# A nanobody against a mixed aromatic and acidic surface

This site sets aromatic side chains on strands beside loops rich in aspartate and glutamate. A binder has to cover the nonpolar faces without leaving nearby charges short of water or a partner. The target is phosphatidylinositol-4-phosphate 5-kinase from Allomuricauda eckloniae, possibly just one domain of it.

Target: MIQKQLKHKTAGEYLTFTNAKGSQMHYVGQVKNGKANGFGVAILSTGSRYVGDWKDNQRNGEGSFYWADGEYYTGHYVNDKRSGKGTYHWPNGEKFVGFWKDDERTGEGAFYGKKGDLVASGVWNHDELVVTNKP

Starting nanobody: QVQLQESGGGLVQAGGSLRLSCAASGSGLRFNPMGWYRQAPGKEREFVAAITFFGSTKYADSVKGRFTISRDNAKNTVYLQMNSLKPEDTAVYYCAVGDIGRGGRVYWGQGTQVTVSS

The predicted pose of the binder on its target:
């Protein structure tokens, strides 16, 4: 059932490949035509890791990316870039919840401090808050 | 439209100190990391230090223990305290605001010259 489907989704092949930024990836997961395609896990030569959906060796769909310094993103990806709805987390509990395009905050979003307090919200463009929501 | 105004560069003898500052216009970028890069003649621009809106810091190995980055979020200003300066620290220092080290957009200042004489 769900366990079988998860096992089937994660059962797969080991691949190594280099992403567009030159990082070598050690991938375990679903494969199509010799490329990461479907669900899989990769560890990057930088020490970062990704768990989620893939298309043709690129992160694409829902996933989580963990940098070695303890920051992480969970949400949507398109062609290796954060795009769509996603949340960025800092190690102390701060976060940004909102929309992304090409790795930049774009559209509605909000910053929260480590106590869960709203710090700022509004409309973002190219990582800049350009319209501030009012209470 | 982002404007970055650096100040505090100059000539100093080895062992001396300088404090750089960089004020960013456009308060909507204040939630981004801020930092410093440097470029010596004939070399590539290299990372020096960065600080997040929440105060988390990172340093290049070559400056750890000698340089301290800080920021004043109310003034949209980042600072670099440079102590125990060496001739090897001679470079143009650039203020940066944006997705430092993550592949996104970064805005750059015009640079300020730091010259350390022996």
């Amino acid at each position: 059932m769900i366990q079988k489907q998860l096992k089937h989704k994660t059962a797969g092949e080991y691949l190594t490949f280099t992403n567009a930024k030159g990082s070598q990836m050690h991938y375990v997961g679903q494969v199509k035509n010799g490329k990461a395609n479907g669900f899989g896990v990769a560890i990057l030569s930088t020490g970062s890791r990704y768990v989620g959906d893939w298309k043709d060796n690129q992160r694409n769909g829902e996933g989580s990316f963990y940098w070695a310094d303890g920051e992480y993103y969970t949400g949507h990806y398109v062609n290796d870039k954060r795009s769509g709805k996603g949340t960025y987390h800092w190690p102390n509990g701060e976060k940004f919840v909102g929309f992304w395009k090409d790795d930049e905050r774009t559209g509605e979003g909000a910053f929260y401090g480590k106590k869960g307090d709203l710090v700022a919200s509004g409309v973002w463009n190219h990582d800049e808050l350009v319209v501030t929501n009012k209470p | 439209q982002v404007q970055l105004q650096e100040s505090g560069g100059g000539l100093v003898q080895a062992g001396g100190s300088l404090r750089l500052s960089c004020a960013a216009s456009g308060s909507g970028l204040r939630f981004n990391p801020m930092g410093w890069y440097r470029q010596a003649p004939g070399k590539e621009r290299e990372f020096v230090a960065a600080i997040t809106f929440f105060g988390s810091t990172k340093y290049a190995d070559s400056v750890k223990g000698r340089f301290t980055i800080s920021r004043d979020n109310a003034k949209n200003t980042v600072y670099l305290q440079m102590n125990s300066l060496k001739p090897e620290d001679t470079a143009v220092y650039y203020c940066a605001v944006g997705d430092i080290g993550r592949g996104g957009r970064v805005y750059w200042g015009q640079g300020t010259q730091v010259t350390v004489s022996s």

The structures are computed, so every effect on binding is a prediction and not a measurement. Numbering runs sequentially along each chain, with no antibody scheme. Each step mutates the parent, the best design so far.

## CDR1, CDR3 and their acidic neighbors

Step 1 combines L29S and G103T. Binder Leu29 packs against target Glu128, and binder Gly103 grazes target Lys21. The variant's predicted binding falls far short of the parent's. No reliable pose emerges, so lost packing at 29 and crowding at 103 both remain possible causes.

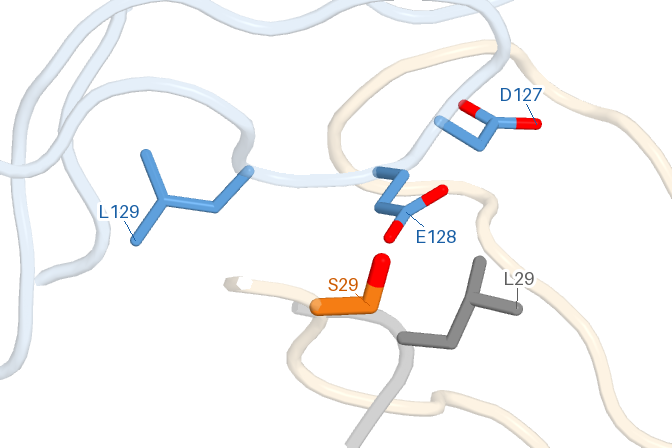
L29S overlaid on the parent's pose near target Asp127, Glu128 and Leu129, with the old side chain gray, the new one orange and target residues blue. Each close-up shows one of several predicted models, with close polar atoms joined by dashes; some don't hold up in repeat predictions, and the text doesn't count them.

Step 2 pairs L29H with R102I. Besides the Leu29 contact, this touches binder Arg102, which lies against target Trp67, forms salt bridges with Asp69 and Glu71, and hydrogen-bonds to Tyr88. Under these mutations, predicted affinity goes down. The pose is uncertain, but isoleucine cannot pair with carboxylates, which may contribute.

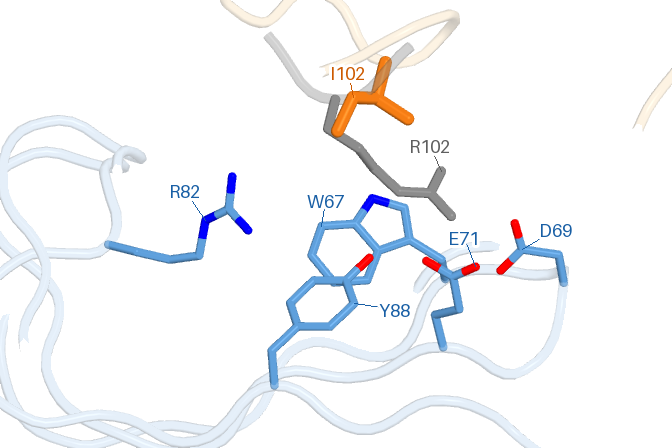
R102I overlaid on the parent's pose among target Trp67, Asp69, Glu71 and Tyr88.

Step 3 makes G28E and R102P, replacing that same arginine and a glycine whose backbone hydrogen-bonds to the backbone of target Leu129. These mutations greatly weaken modeled binding, and no placement is dependable. Proline removes the positive charge, while glutamate adds a negative one near target Glu128; either could hurt.

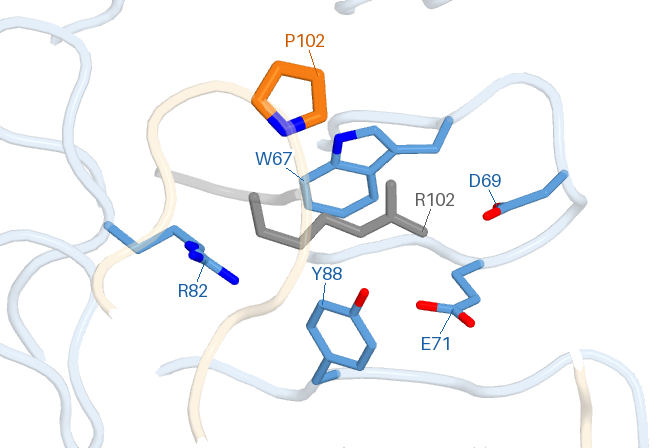
R102P overlaid on the parent's pose among target Trp67, Asp69, Glu71 and Tyr88.

Step 4 is F31Y alone. Binder Phe31 rests against target Phe111, Ala120, Trp124 and Leu129. The variant is predicted to outperform the parent, and it becomes the new parent. Tyr31 packs against the same residues. The site evidently accommodates the hydroxyl, though the contacts do not explain the gain.

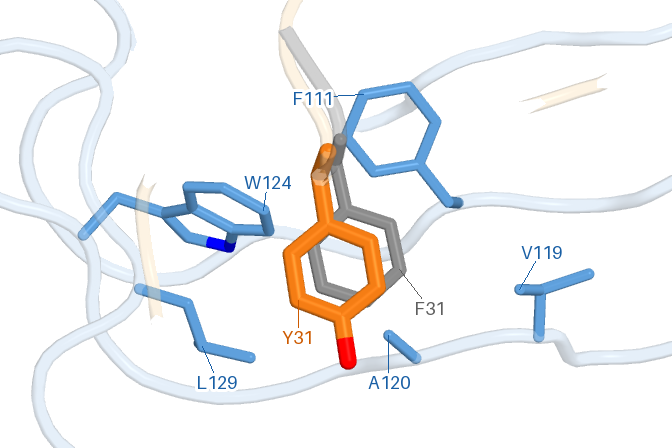
F31Y beside target Phe111, Ala120, Trp124 and Leu129.

## CDR2 and the surface around Glu94

Step 5 combines F54Y and G101E. Binder Phe54 packs on target Trp90, Glu94 and Phe111, while binder Gly101 brushes target Trp67. Under this pair, computed affinity goes up, and both are carried forward.

Tyr54 lies against target Glu94, Gly113 and Val119, with a backbone hydrogen bond to Glu94; binder Glu101 still only skims Trp67. Binder Phe53 gains contact with target Phe111 and binder Arg105 gains a backbone hydrogen bond to target Asp127, although binder Asp99 loses its salt bridge to target Arg82. The rearrangement may help, but neither mutation can be credited separately.

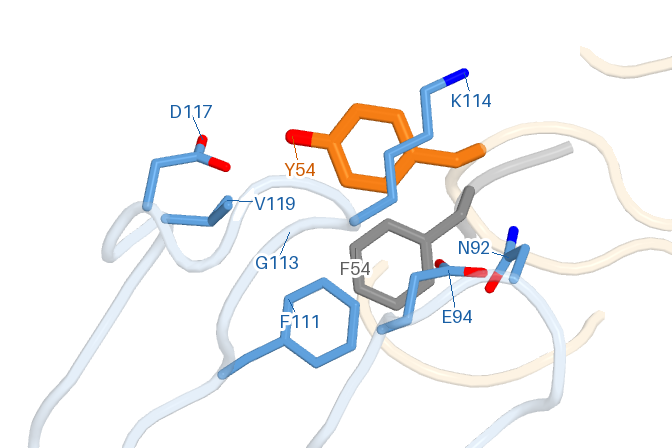
F54Y beside target Glu94, Phe111, Gly113 and Val119.

Step 6 pairs N32D with Y54F. Binder Asn32 hydrogen-bonds to the backbone of target Asp127, and Tyr54 sits as just described. The mutations sharply weaken predicted binding. Asp32 forms a salt bridge with target Arg105 but loses the Asp127 bond, and Phe54 keeps similar packing without the Glu94 bond. Binder Tyr31 also leaves target Trp124. Trading an amide donor for a negative charge near Asp127 plausibly costs more than the salt bridge returns.

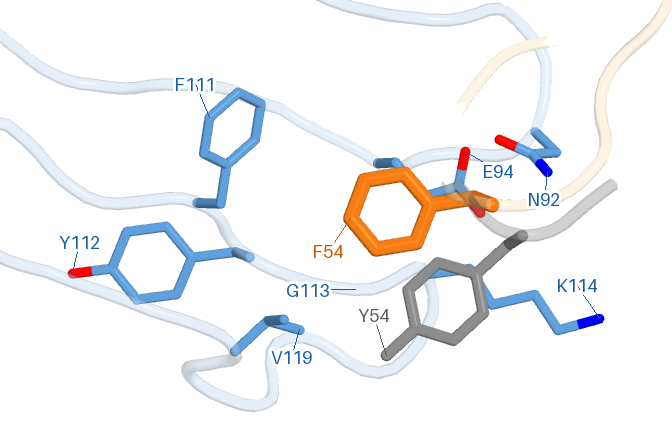
Y54F beside target Glu94, Phe111, Gly113 and Val119.

Step 7 makes S56A and I100L. Binder Ser56 hardly reaches target Asn92, and binder Ile100 has no lasting contact. The variant's modeled binding surpasses the parent's, so both mutations stay. Ala56 packs against Asn92, binder Phe53 gains a backbone hydrogen bond to target Glu94, and Leu100 still has no stable partner. CDR2 may seat more closely, though an indirect effect of Leu100 is possible.

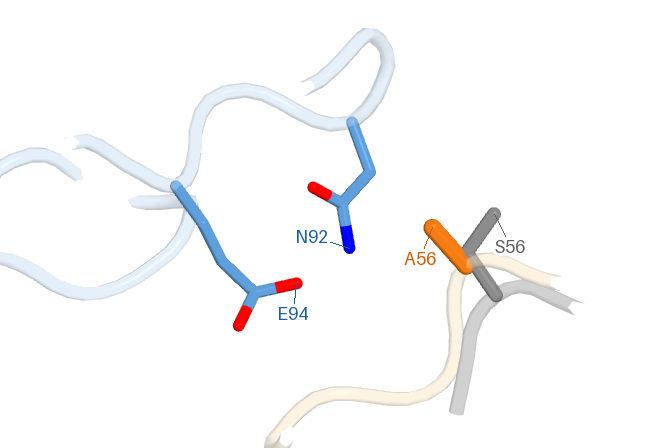
S56A near target Asn92 and Glu94.

Step 8 combines G28S and K58N. Binder Gly28 pairs with the backbone of target Leu129, and in this parent binder Lys58 forms salt bridges with target Asp69 and Glu71. Under these mutations, expected affinity drops steeply.

Ser28 packs on target Glu128 and Leu129 and still bonds to the Leu129 backbone, but Asn58 makes no persistent contact. Binder Leu29 loses Glu128, and binder Tyr31 loses target Trp124 and Leu129. Both a displaced CDR1 and the missing charge could outweigh the contacts gained elsewhere.

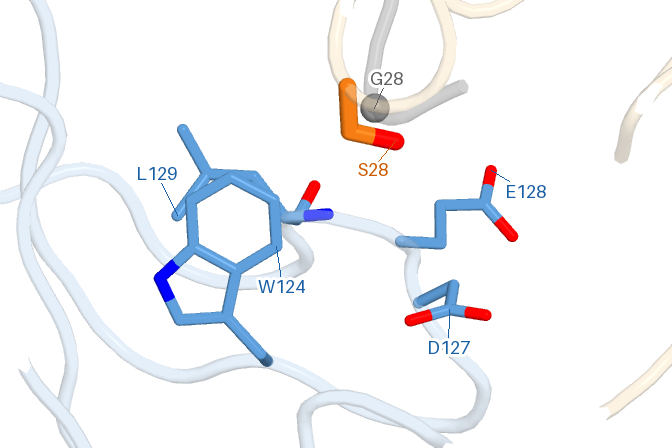
G28S near target Trp124, Glu128 and Leu129, with the parent overlaid on the variant's pose.

Step 9 brings G55P and E101T. Binder Gly55 lightly touches target Asn92 and Glu94, as binder Glu101 does target Trp67. The pair greatly weakens computed binding and leaves no trustworthy pose. Such faint contacts explain little; proline may forbid a backbone shape that CDR2 needs.

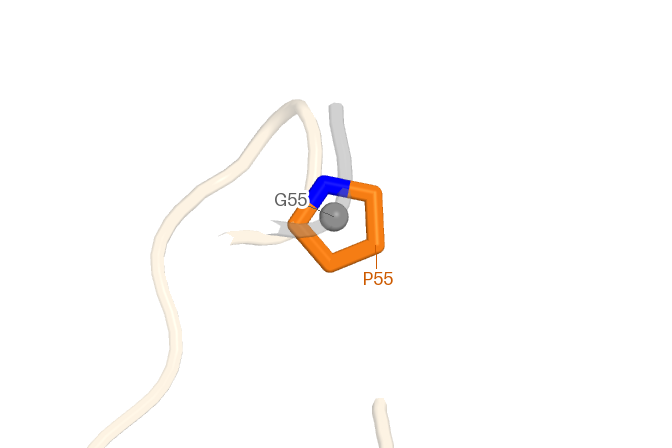
G55P in the binder, with no target residue close enough to be drawn.

## Around Trp90 and Asn92

Step 10 pairs P33G with G103F. Binder Pro33 packs on target Trp90, while binder Gly103 skirts target Lys21, Arg82, Asp102 and Asp103. The variant is predicted to underperform the parent by a wide margin, and its position is unresolved. Glycine may loosen CDR1 while the added ring crowds CDR3.

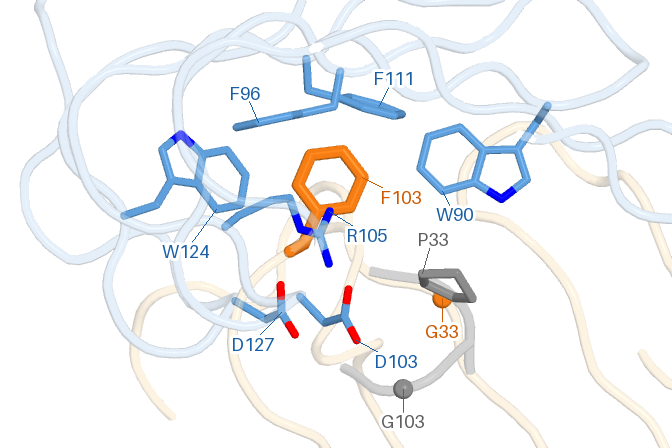
G103F and P33G overlaid on the parent's pose near target Trp90, Asp103, Arg105 and Asp127.

Step 11 makes A56R and G104Y. Binder Ala56 sits against target Asn92, and binder Gly104 grazes target Arg82, Asp103, Glu104 and Asp127. Under these mutations, modeled affinity falls a long way. No credible pose is found. Both put large side chains in place of very small ones, so lack of room is a reasonable guess.

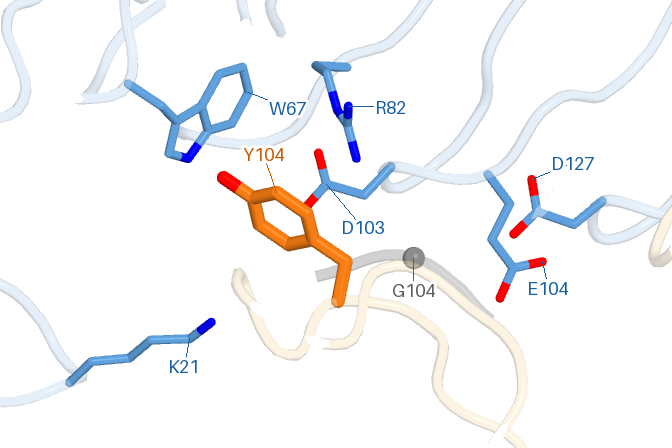
G104Y near target Arg82, Asp103, Glu104 and Asp127.

Step 12 combines F53V and Y54I. Binder Phe53 packs on target Phe111, and binder Tyr54 spans target Glu94, Phe111, Gly113, Lys114 and Val119; each has a backbone hydrogen bond to Glu94. The mutations strengthen predicted binding and pass into the parent.

Val53 now packs on target Trp90 and Phe111, and Ile54 on Trp90, Pro91 and Asn92. The Glu94 bonds disappear, and binder Pro33 and Thr52 give up Trp90, while binder Tyr31 gains a backbone hydrogen bond to target Arg105. The compact branched pair probably fits the tryptophan surface better than the rings do.

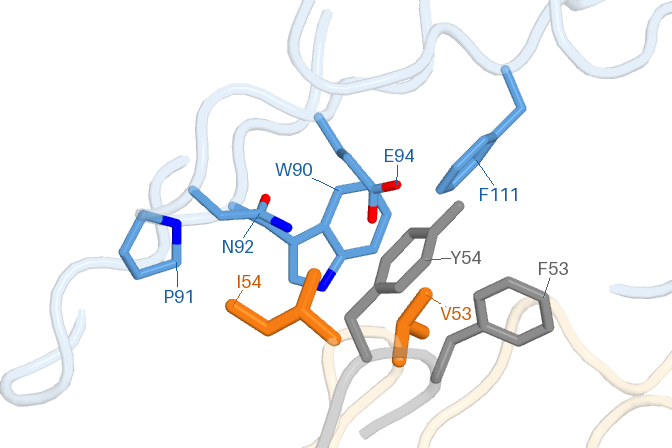
F53V and Y54I beside target Trp90, Pro91, Asn92 and Phe111, with the parent overlaid on the variant's pose.

## CDR3 and the target's polar loops

Step 13 pairs L29G with Y107F. Binder Leu29 packs on target Glu128, and binder Tyr107 hydrogen-bonds to the backbone of target His126. The variant's computed binding trails the parent's. Gly29 holds no steady contact, and Phe107, lacking the hydroxyl, only brushes His126. A new bond from binder Ser27 to the backbone of target Leu129 apparently does not compensate.

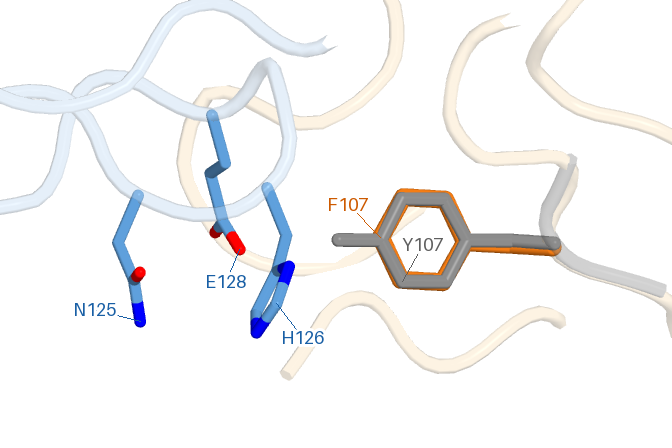
Y107F near target Asn125, His126 and Glu128.

Step 14 is G103F alone. Binder Gly103 has only glancing contact with target Lys21, Arg82 and Asp103. Under G103F, predicted affinity declines. Phe103 packs on target Tyr88, Trp90, Trp100, Arg105 and Asp127, and CDR3 gains backbone hydrogen bonds, yet binder Tyr31 loses target Ala120. The added contacts do not account for the result. Loop strain or burial of charged groups may offset them.

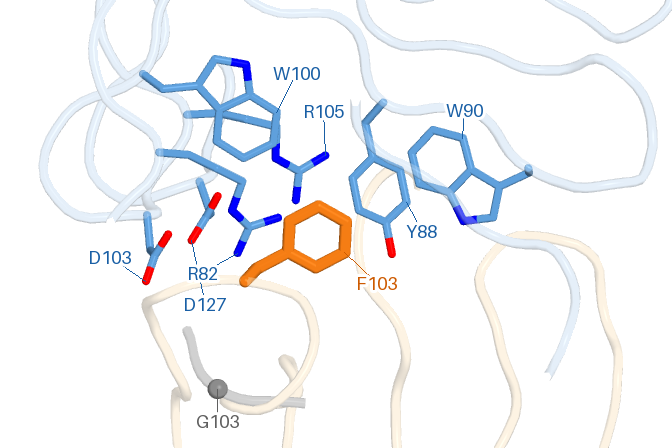
G103F among target Tyr88, Trp90, Trp100, Arg105 and Asp127, with the parent overlaid on the variant's pose.

Step 15 makes R102F and R105W. Binder Arg102 contacts target Trp67, Asp69, Glu71 and Arg82. Binder Arg105 forms a salt bridge with target Glu104 and both packs against and hydrogen-bonds to His126 and Asp127. The mutations severely weaken modeled binding, with no convincing pose. Aromatic rings can supply packing but likely leave these carboxylates without partners.

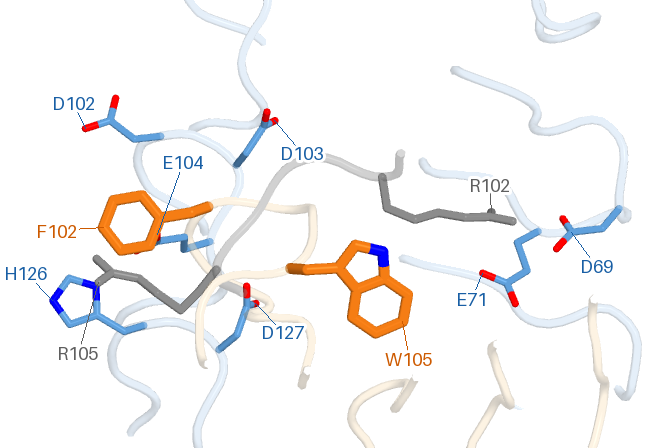
R102F and R105W overlaid on the parent's pose near target Asp69, Glu71, Glu104, His126 and Asp127.

Step 16 combines Y31M and G103R. Binder Tyr31 packs on target Phe111, Ala120 and Trp124, with a backbone hydrogen bond to target Arg105, and binder Gly103 still grazes target Lys21, Arg82 and Asp103. The variant's expected binding lies far below the parent's, and its pose is unreliable. Methionine may fill the aromatic site poorly, and arginine may be too bulky at 103.

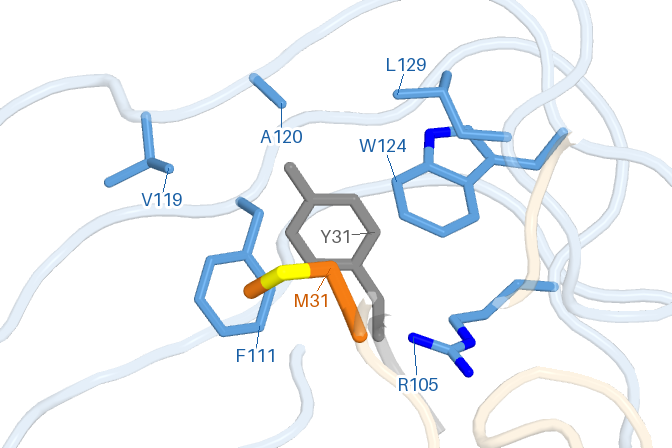
Y31M overlaid on the parent's pose beside target Arg105, Phe111, Ala120 and Trp124.

## What the target wants from a binder

The best design comes from step 12 and carries F31Y, F53V, F54I, S56A, I100L and G101E relative to the start. Its modeled interface is confident, and its predicted binding is far better than the starting nanobody's.

Final nanobody: QVQLQESGGGLVQAGGSLRLSCAASGSGLRYNPMGWYRQAPGKEREFVAAITVIGATKYADSVKGRFTISRDNAKNTVYLQMNSLKPEDTAVYYCAVGDLERGGRVYWGQGTQVTVSS

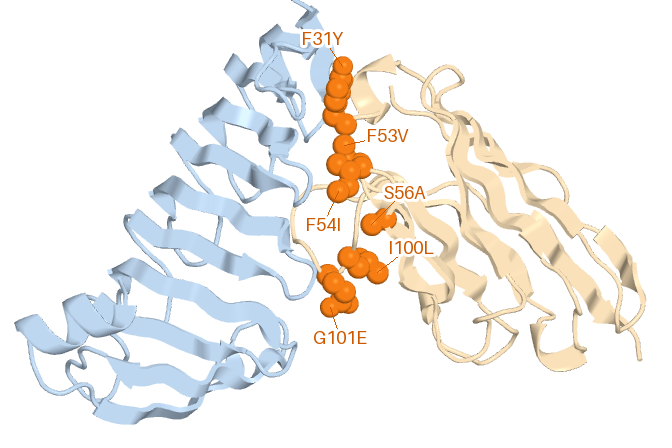
The final complex, with the target pale blue, the binder pale orange and side chains that differ from the start as orange spheres.

The predictions favor tyrosine at binder position 31, against target Phe111, Ala120 and Trp124, and branched hydrophobic residues at 53 and 54, over target Trp90. They favor arginine at binder 102, facing target Asp69 and Glu71, and at binder 105, facing target Glu104. Binder Gly28, Asn32 and Tyr107 hydrogen-bond to the target backbone at Leu129, Asp127 and His126, respectively, while binder Leu29 covers target Glu128.

The predictions disfavor removing the CDR3 positive charges, placing an acid at binder 32, or replacing the binder's glycines at 28, 55, 103 and 104, although glycine 101 can be replaced. Most of this rests on paired mutations. Only F31Y and G103F are tested alone, and the latter shows that more contact need not mean better predicted binding.